# Review of a nanobody interface with a tRNA synthetase RNA-binding protein

The target is a tRNA synthetase RNA-binding protein, or possibly one domain of it: MTRRESSRATGQPPSQGSGAEETVEIREGTIRLGQLLKLASLVEDGVEAAELIRHGLVKVNGEIEERRGRQLGVGDSVEVNGQRVRLVPQS

The starting nanobody: QLQLVESGGGLVQAGGSLRLSCTASGSANGMGWFRQGPGKEREFVAYIFISSGRTYYADSVKGRFTISRDNAKNTLYLQMNSLKSEDTAVYYCAALPDGADPGDYVWGKGTRVTVSS

Folding the sequences together gives this model.
Amino acid sequence: MTRRESSRATGQPPSQGSGAEETVEIREGTIRLGQLLKLASLVEDGVEAAELIRHGLVKVNGEIEERRGRQLGVGDSVEVNGQRVRLVPQS
Amino acid sequence: QLQLVESGGGLVQAGGSLRLSCTASGSANGMGWFRQGPGKEREFVAYIFISSGRTYYADSVKGRFTISRDNAKNTLYLQMNSLKSEDTAVYYCAALPDGADPGDYVWGKGTRVTVSS
């Protein structure tokens, strides 16, 4: 959809088009999986995020993640529906 | 009150195709298909979010099954191609009513699909 949703945490939408790998910049610390999915425009809202996670349709680092509160940091990768993003440091 | 009626199950040979239908009596945020094979737990098959039209599939059916919806008829479909014996199951239609919490589905009674070799 657009740029980051709400936080001064400076998370940015993926900077590259869809394809092999896109990146999302995050500042120090972690971001919850549900928030990351919205930030990366992989879902439209929290209901969609929750449904995807509960049905095992979201992978973190290649493994199914069923907790919407999973904390993610730099170096983690998230995949939904063939679209994959990797969390990278803010430059 | 949301009600779901499935149809289209039956016996089909491996490699064949079958289309399941599910007609809903009311509105929903999303709808999907689940299945329960012999001696197994019910598992996710496919889902569609009504407002966005986004569709999602279990890995085991990607490329073979297609979920779709006819909004005018309030009917959900599952086109199943290249069927395998492991697709044998009772298939359940599920819907998330508008305003319901995630996971609070209304379920159909199920339709049996048997894939013979």
């Amino acid at each position: 959809m657009t740029r980051r949703e709400s936080s001064r945490a400076t998370g940015q939408p993926p900077s590259q088009g869809s394809g092999a790998e896109e990146t999302v910049e995050i500042r120090e610390g972690t971001i919850r999986l549900g928030q990351l999915l919205k930030l990366a425009s992989l879902v439209e809202d929290g209901v969609e995020a929750a449904e995807l996670i509960r049905h095992g349709l979201v992978k973190v680092n290649g493994e199914i993640e069923e907790r919407r509160g999973r904390q993610l940091g730099v170096g983690d990768s998230v995949e939904v529906n063939g679209q994959r993003v990797r969390l990278v440091p803010q430059s | 009150q949301l009600q779901l009626v499935e149809s289209g199950g039956g016996l089909v040979q491996a490699g064949g195709s079958l289309r399941l239908s599910c007609t809903a009596s009311g509105s929903a945020n999303g709808m999907g298909w689940f299945r329960q094979g012999p001696g197994k737990e019910r598992e996710f098959v496919a889902y569609i979010f009504i407002s966005s039209g986004r569709t999602y599939y279990a890995d085991s059916v990607k490329g073979r099954f297609t979920i779709s919806r006819d909004n005018a008829k309030n009917t959900l479909y599952l086109q199943m191609n290249s069927l395998k014996s492991e697709d044998t199951a009772v298939y359940y239609c599920a819907a998330l009513p508008d305003g319901a919490d995630p996971g609070d589905y209304v379920w159909g009674k199920g339709t049996r699909v048997t894939v013979s070799s």

The site centers on a target helix that presents V47, E48, A50, E51, L52, R54 and H55. The target's L42, E44 and D45 lie in the loop before it, while L57, K59, V80 and N81 complete the surface. The starting binder meets this site with its CDR2 and CDR3 loops and with framework residues F34 and F44. Numbering is sequential along each chain and follows no antibody scheme.

All structures and effects on binding here come from structure prediction, so they are plausible estimates and not measurements. Each step is compared with the parent sequence, meaning the best design up to that point.

## The rims of CDR2 and CDR3

Step 1 combines I50L in CDR2 with D98L in CDR3, and the pair is predicted to be harmless. Neither position holds a steady contact with the target before or after, which probably explains the tolerance. A salt bridge from binder D59 to target K59 disappears without evident cost. With no gain, the parent sequence stays as it is.

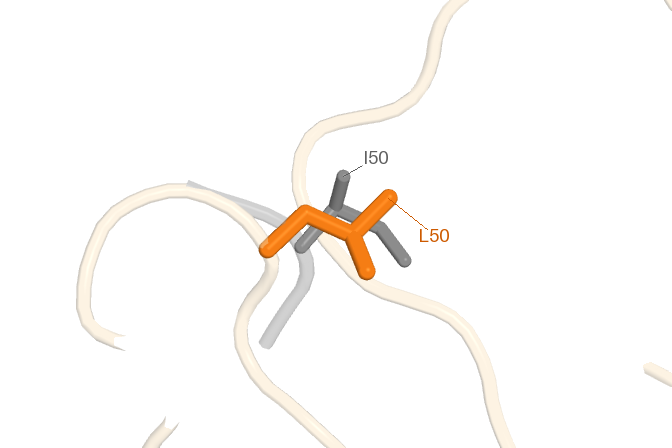
Binder mutation I50L, with the old side chain gray and the new one orange; target residues, blue in the close-ups, are too distant to be drawn here. These views use one predicted model apiece and draw its polar contacts as dashes; the text goes by what most predictions agree on, which may be fewer bonds.

Step 2 makes P102Q in CDR3, and the result is expected to be a weaker binder. The proline rests against target A50, whereas the glutamine variant cannot be placed with confidence. Proline may both stiffen the loop and offer a compact nonpolar surface to the alanine, two things a flexible amide would do poorly. P102 is retained.

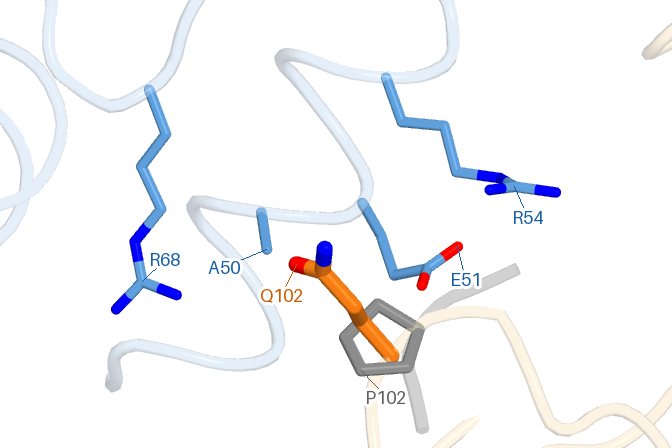
Binder P102Q with target A50, E51, R54 and R68.

In step 3, S52F in CDR2 is predicted to make little difference. The serine only grazes target E44, and the phenylalanine lies against it. A purely nonpolar ring may gain little from covering an acidic patch, and the mutation is not kept.

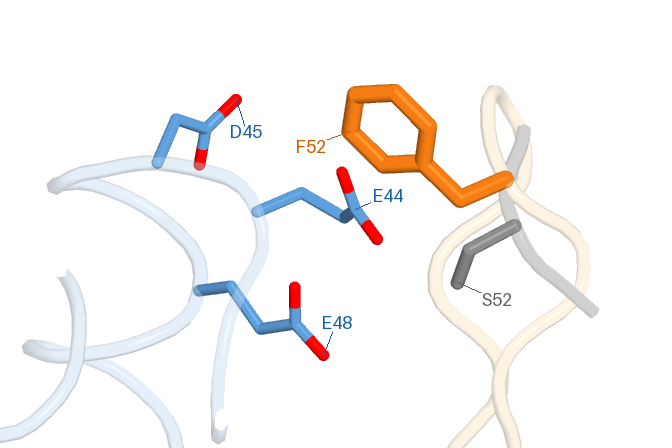
Binder S52F beside target E44, D45 and E48.

## CDR1 and the face of the target helix

Step 4 introduces N29K in CDR1, which is predicted to be helpful. Where asparagine hardly reaches target V47, lysine packs against it, and binder R54 also gains contact with target V43. Lysine plausibly suits this spot because its hydrocarbon stem can cover the valine while its positive tip sits near acidic residues. K29 enters the parent sequence.

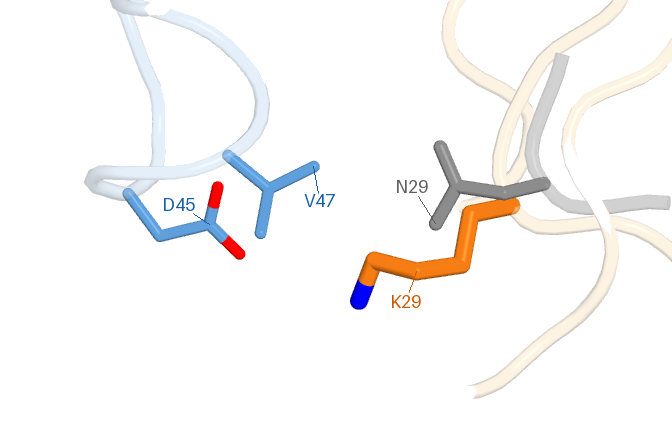
Binder N29K with target D45 and V47.

Step 5, L96R near the start of CDR3, is predicted to be harmful. Leucine lies against target E51, and arginine forms a salt bridge with it instead. Binder P102 gains contact with that glutamate, but binder Y105 stops packing against it and K29 leaves target V47. The charge pair apparently does not repay the disturbed packing, so L96 stays.

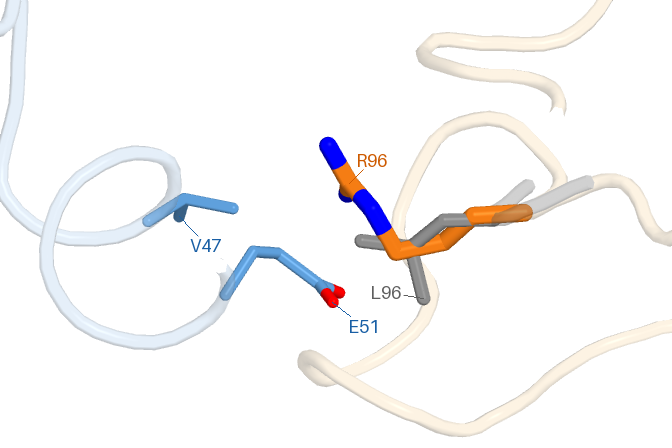
Binder L96R with target V47 and E51.

Step 6 pairs T55A with L96N and is expected to give a weaker binder. Position 55 loses its backbone hydrogen bond to target N81, and the asparagine at 96 only brushes target E51. Binder R54 also slips off target V43. Either mutation could be responsible, and neither is carried forward.

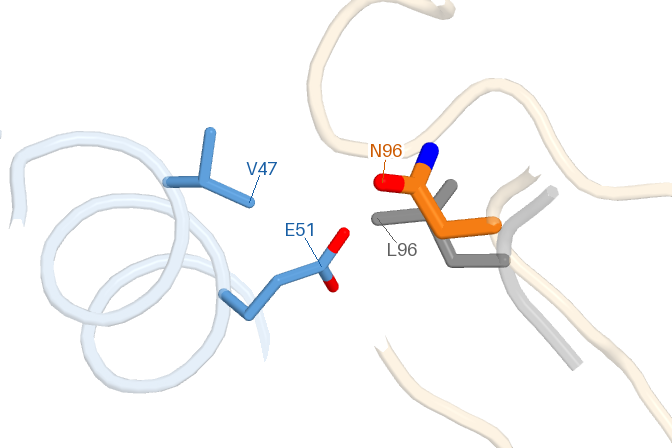
Binder L96N near target V47 and E51.

## CDR2 between the nonpolar patch and the acidic edge

In step 7, Y56H at the end of CDR2 is predicted to be harmful. Tyrosine hydrogen bonds to target E48 and sits against target L52, L57 and N81. Histidine keeps only the contacts with L52 and N81. Its smaller, more polar ring probably covers this largely nonpolar patch less well, and tyrosine remains.

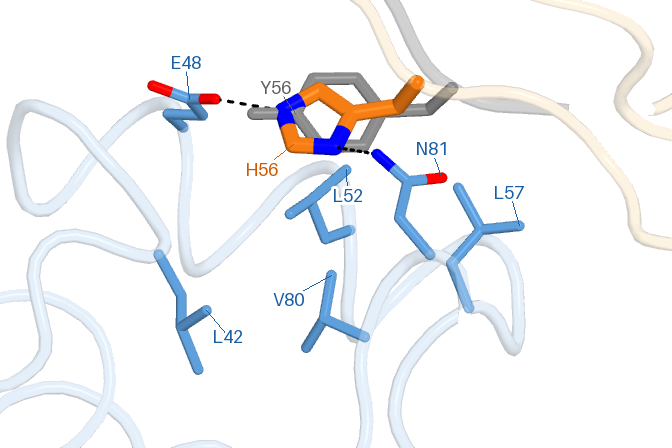
Binder Y56H among target L42, E48, L52, L57, V80 and N81.

Step 8 makes S52H, and this variant is expected to be a stronger binder. In the current parent, serine touches target E44. Histidine keeps that contact and extends to target E48, with both packing and a hydrogen bond. Since phenylalanine brings no gain here, albeit in an earlier parent, the benefit likely comes from a ring that can also hydrogen bond. Binder R54 loses its contact with target V43, and H52 is adopted.

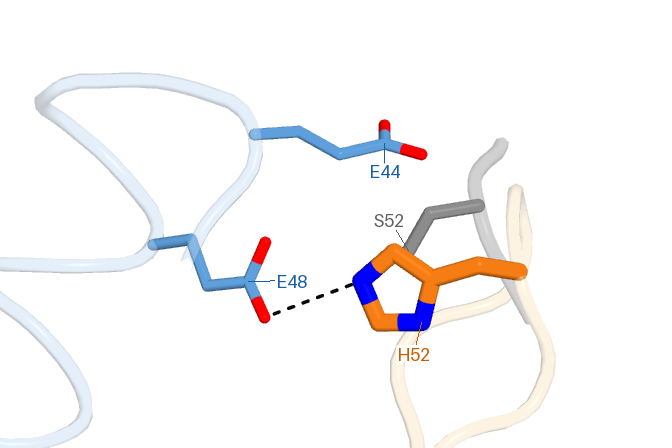
Binder S52H with target E44 and E48.

Step 9 combines G30S in CDR1 with R54S in CDR2, and together they are predicted to be helpful. S30 makes only a glancing contact with target E51. S54 gives up the arginine's salt bridge to target E48 and finds no lasting partner. Elsewhere, binder S51 loses a hydrogen bond to target E44, while binder Y47 now packs against target E51 and hydrogen bonds to it.

The engagement of Y47 may outweigh those losses, but neither mutation is tested alone, so the credit cannot be divided. Both join the parent sequence.

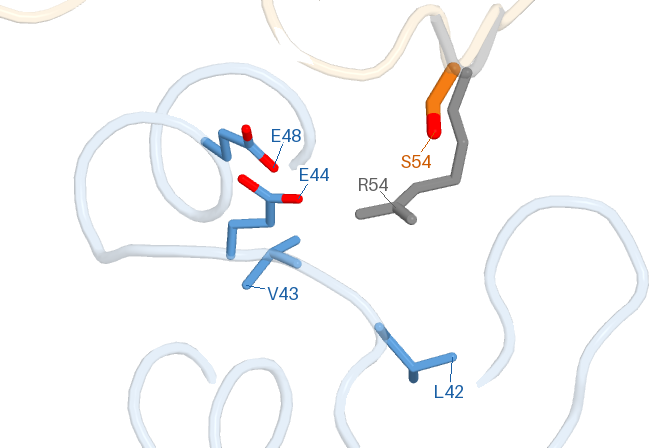
Binder R54S with target L42, V43, E44 and E48.

## CDR3 and CDR2 along the helix

Step 10, Y105N in CDR3, is predicted to be very harmful. Tyrosine both packs against and hydrogen bonds to target E51 and H55, while asparagine retains only the bond to E51. Binder F44 also loses target H55, and binder Y47 shifts its packing from E51 to H55. A short polar side chain seems unable to replace a ring spanning both residues, so Y105 stays.

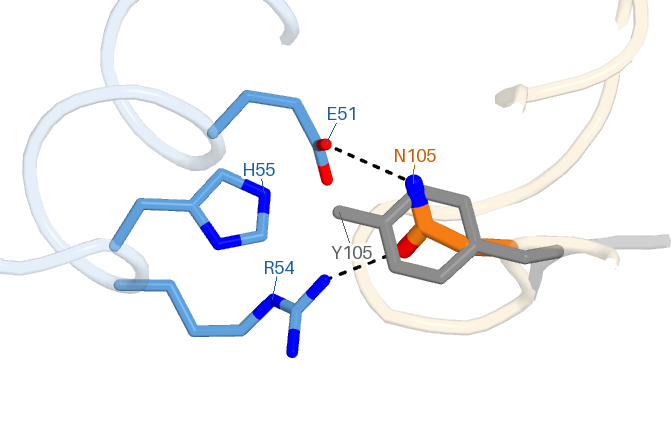
Binder Y105N with target E51, R54 and H55.

With H52R, step 11 is expected to yield a weaker binder. Arginine forms a salt bridge with target E48, hydrogen bonds to the backbone of target L42 and lies along V43 and E44. Binder Y56 also gains a hydrogen bond to target E48. These contacts look attractive and do not explain the result, though the loss of histidine's packing on E48 or the cost of ordering a long side chain may contribute. H52 is retained.

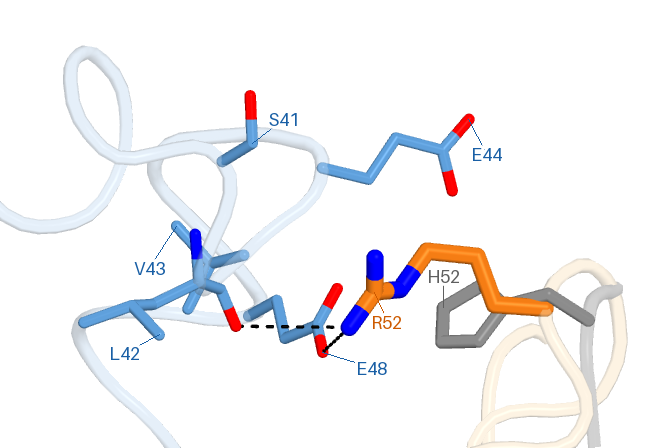
Binder H52R beside target S41, L42, V43, E44 and E48.

Step 12 tries Y56L, which is predicted to be strongly harmful. In this parent, tyrosine covers target L52, L57, V80 and N81, but the leucine variant has no reliable modelled placement. Hydrophobicity alone appears insufficient, perhaps because a branched side chain lacks the reach and flat face of the ring. The mutation is dropped.

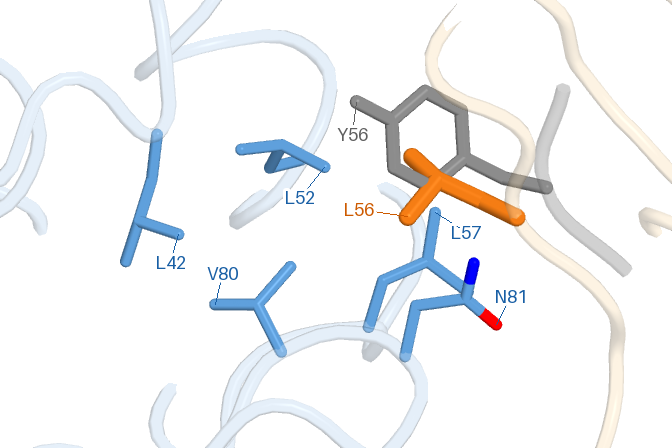
Binder Y56L with target L42, L52, L57, V80 and N81.

Step 13 makes S30Y and G103F together, and a much weaker binder is expected. Y30 replaces serine's marginal contact with packing and a hydrogen bond to target E51. F103 keeps glycine's backbone bond to E51 and adds contacts with target A50, E51 and R54. Binder S51 and Y56 gain hydrogen bonds to target E44 and E48, respectively.

However, binder F49 comes away from target E51 and L52, and H52 no longer packs against target E48. The added bulk may pry CDR2 out of position, although this step cannot separate the two mutations. Neither is kept.

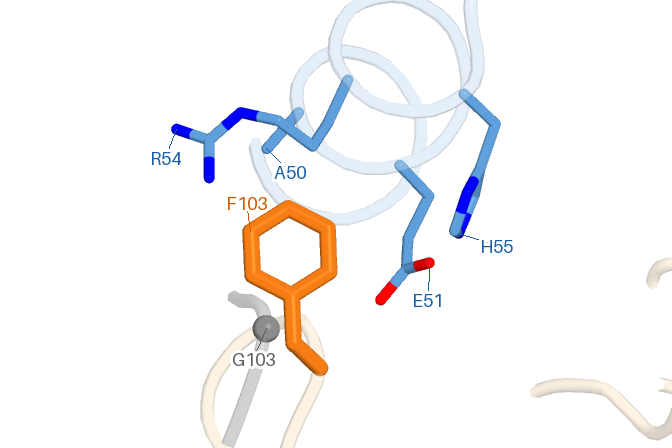
Binder G103F with target A50, E51, R54 and H55.

## The nonpolar patch and the CDR3 side of the site

In step 14, Y56D is predicted to be very harmful. Tyrosine's contacts with target L52, L57, V80 and N81 give way to an arrangement too uncertain to interpret. Aspartate removes the ring and would bring a negative charge to a nonpolar patch on an already acidic site, and either could be costly. The parent is unchanged.

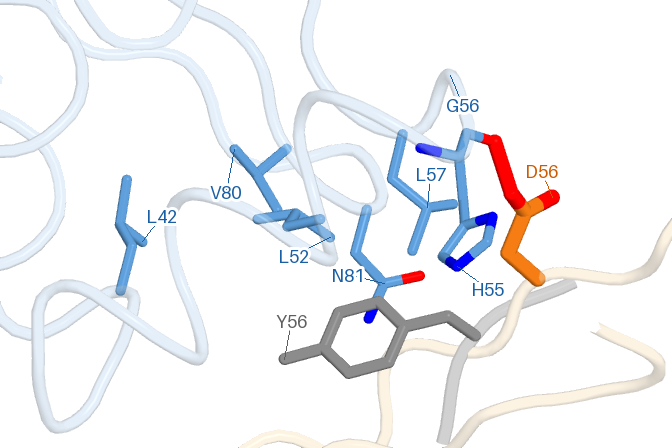
Binder Y56D among target L42, L52, H55, G56, L57, V80 and N81.

Step 15 makes G103Y alone, and the variant is expected to be a far weaker binder. The backbone bond to target E51 survives, while tyrosine adds packing on target A50, E51 and R54 and a hydrogen bond to the A50 backbone. Binder S51 gains a bond to target E44, but H52 again loses its packing on target E48.

A large ring at 103 is thus enough for a large predicted loss, which suggests that F103 contributes in step 13. Glycine may allow a close approach or a backbone shape that these residues cannot, and it stays.

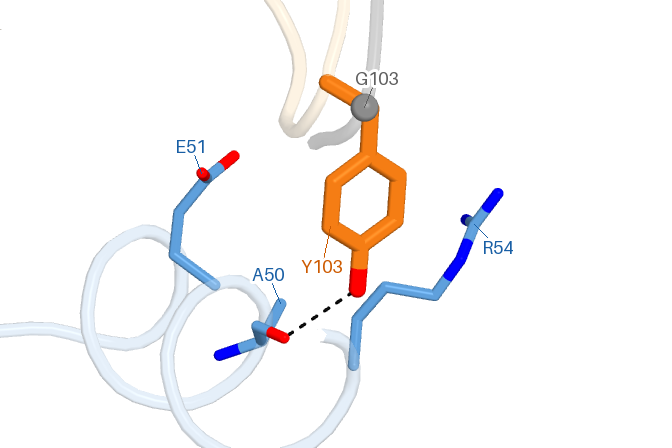
Binder G103Y with target A50, E51 and R54.

Step 16, Y56F, is predicted to be harmless. Phenylalanine covers target L52, L57, V80 and N81 just as tyrosine does, and binder S51 picks up a hydrogen bond to target E44. Set beside histidine, leucine and aspartate, this suggests that the six-membered aromatic ring matters and the hydroxyl is dispensable. Without a gain, the parent keeps Y56.

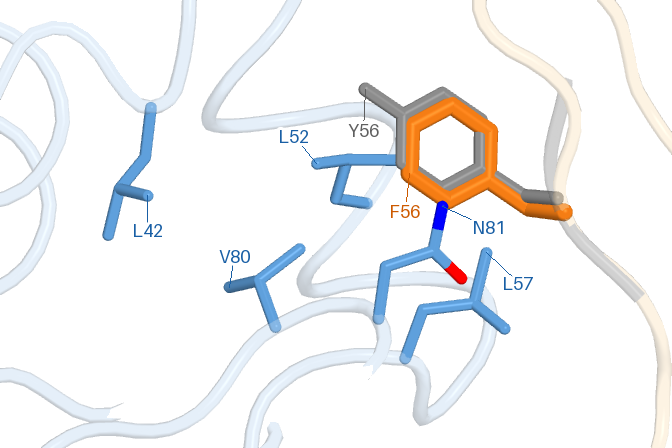
Binder Y56F with target L42, L52, L57, V80 and N81.

Step 17 repeats L96R in the current parent, and it is again predicted to be harmful. Arginine exchanges leucine's packing on target E51 for a salt bridge and also touches target V47, while binder P102 gains contact with E51. Binder K29 loses both V47 and its salt bridge to target D45, and binder Y47 loses its hydrogen bond to E51. Arginine appears to compete with its neighbors for the same partners, so leucine remains.

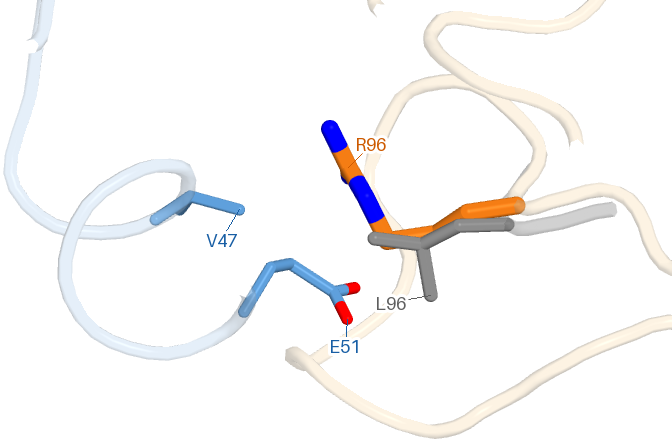
Binder L96R beside target V47 and E51.

Step 18 makes Y56I and is expected to produce a much weaker binder. As with leucine, no dependable pose emerges to replace tyrosine's fit against target L52, L57, V80 and N81. This supports the inference that the patch needs a broad aromatic surface, and the mutation is discarded.

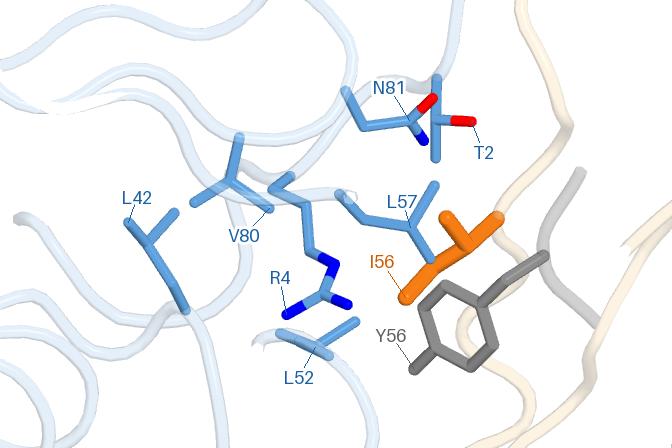
Binder Y56I with target T2, R4, L42, L52, L57, V80 and N81.

In step 19, D101E in CDR3 is predicted to be neutral. Neither acid makes a persistent contact with the target, so lengthening the side chain at the same charge presumably changes little. D101 is retained.

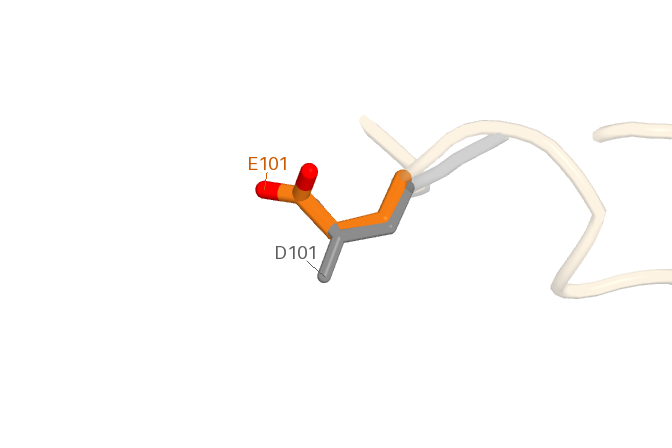
Binder D101E, with no target residue near enough to be drawn.

## The interface as a whole

The best design overall is the parent sequence from step 9, carrying N29K, G30S, S52H and R54S: QLQLVESGGGLVQAGGSLRLSCTASGSAKSMGWFRQGPGKEREFVAYIFISHGSTYYADSVKGRFTISRDNAKNTLYLQMNSLKSEDTAVYYCAALPDGADPGDYVWGKGTRVTVSS

It is expected to be a much stronger binder than the starting nanobody, and its interface is modelled with confidence.

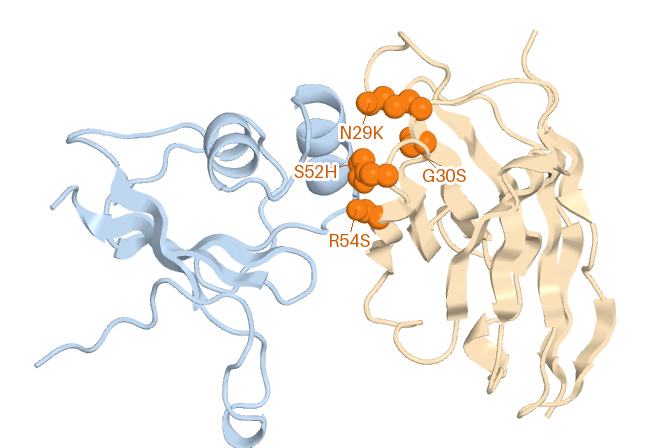
The whole final complex, with the target pale blue, the binder pale orange and the side chains that differ from the start as orange spheres.

The predictions favor a binder with two aromatic anchors. Position 56 needs tyrosine or phenylalanine over target L52, L57, V80 and N81, and Y105 supplies packing and hydrogen bonds across target E51 and H55. Around them, binder F34 and F44 meet target H55, F49 lies on target E48, E51 and L52, Y47 engages target E51, and T55 makes a backbone hydrogen bond to target N81. These supporting roles rest on modelled contacts, since none of those residues is mutated alone.

Where CDR3 meets the helix, the predictions prefer the compact, uncharged set of L96, P102 and G103. At the acidic edge, they favor lysine at 29, pairing with target D45 while covering V47, and histidine at 52, against target E44 and E48. Serines at binder positions 30 and 54 are favored as a pair.

The changes they disfavor are aliphatic, acidic or smaller polar side chains at 56, asparagine at 105, large rings at 103, glutamine at 102, and arginine at 52 or 96. Although the site is acidic, a new salt bridge does not by itself improve predicted binding, and any added contact has to be weighed against the packing it displaces.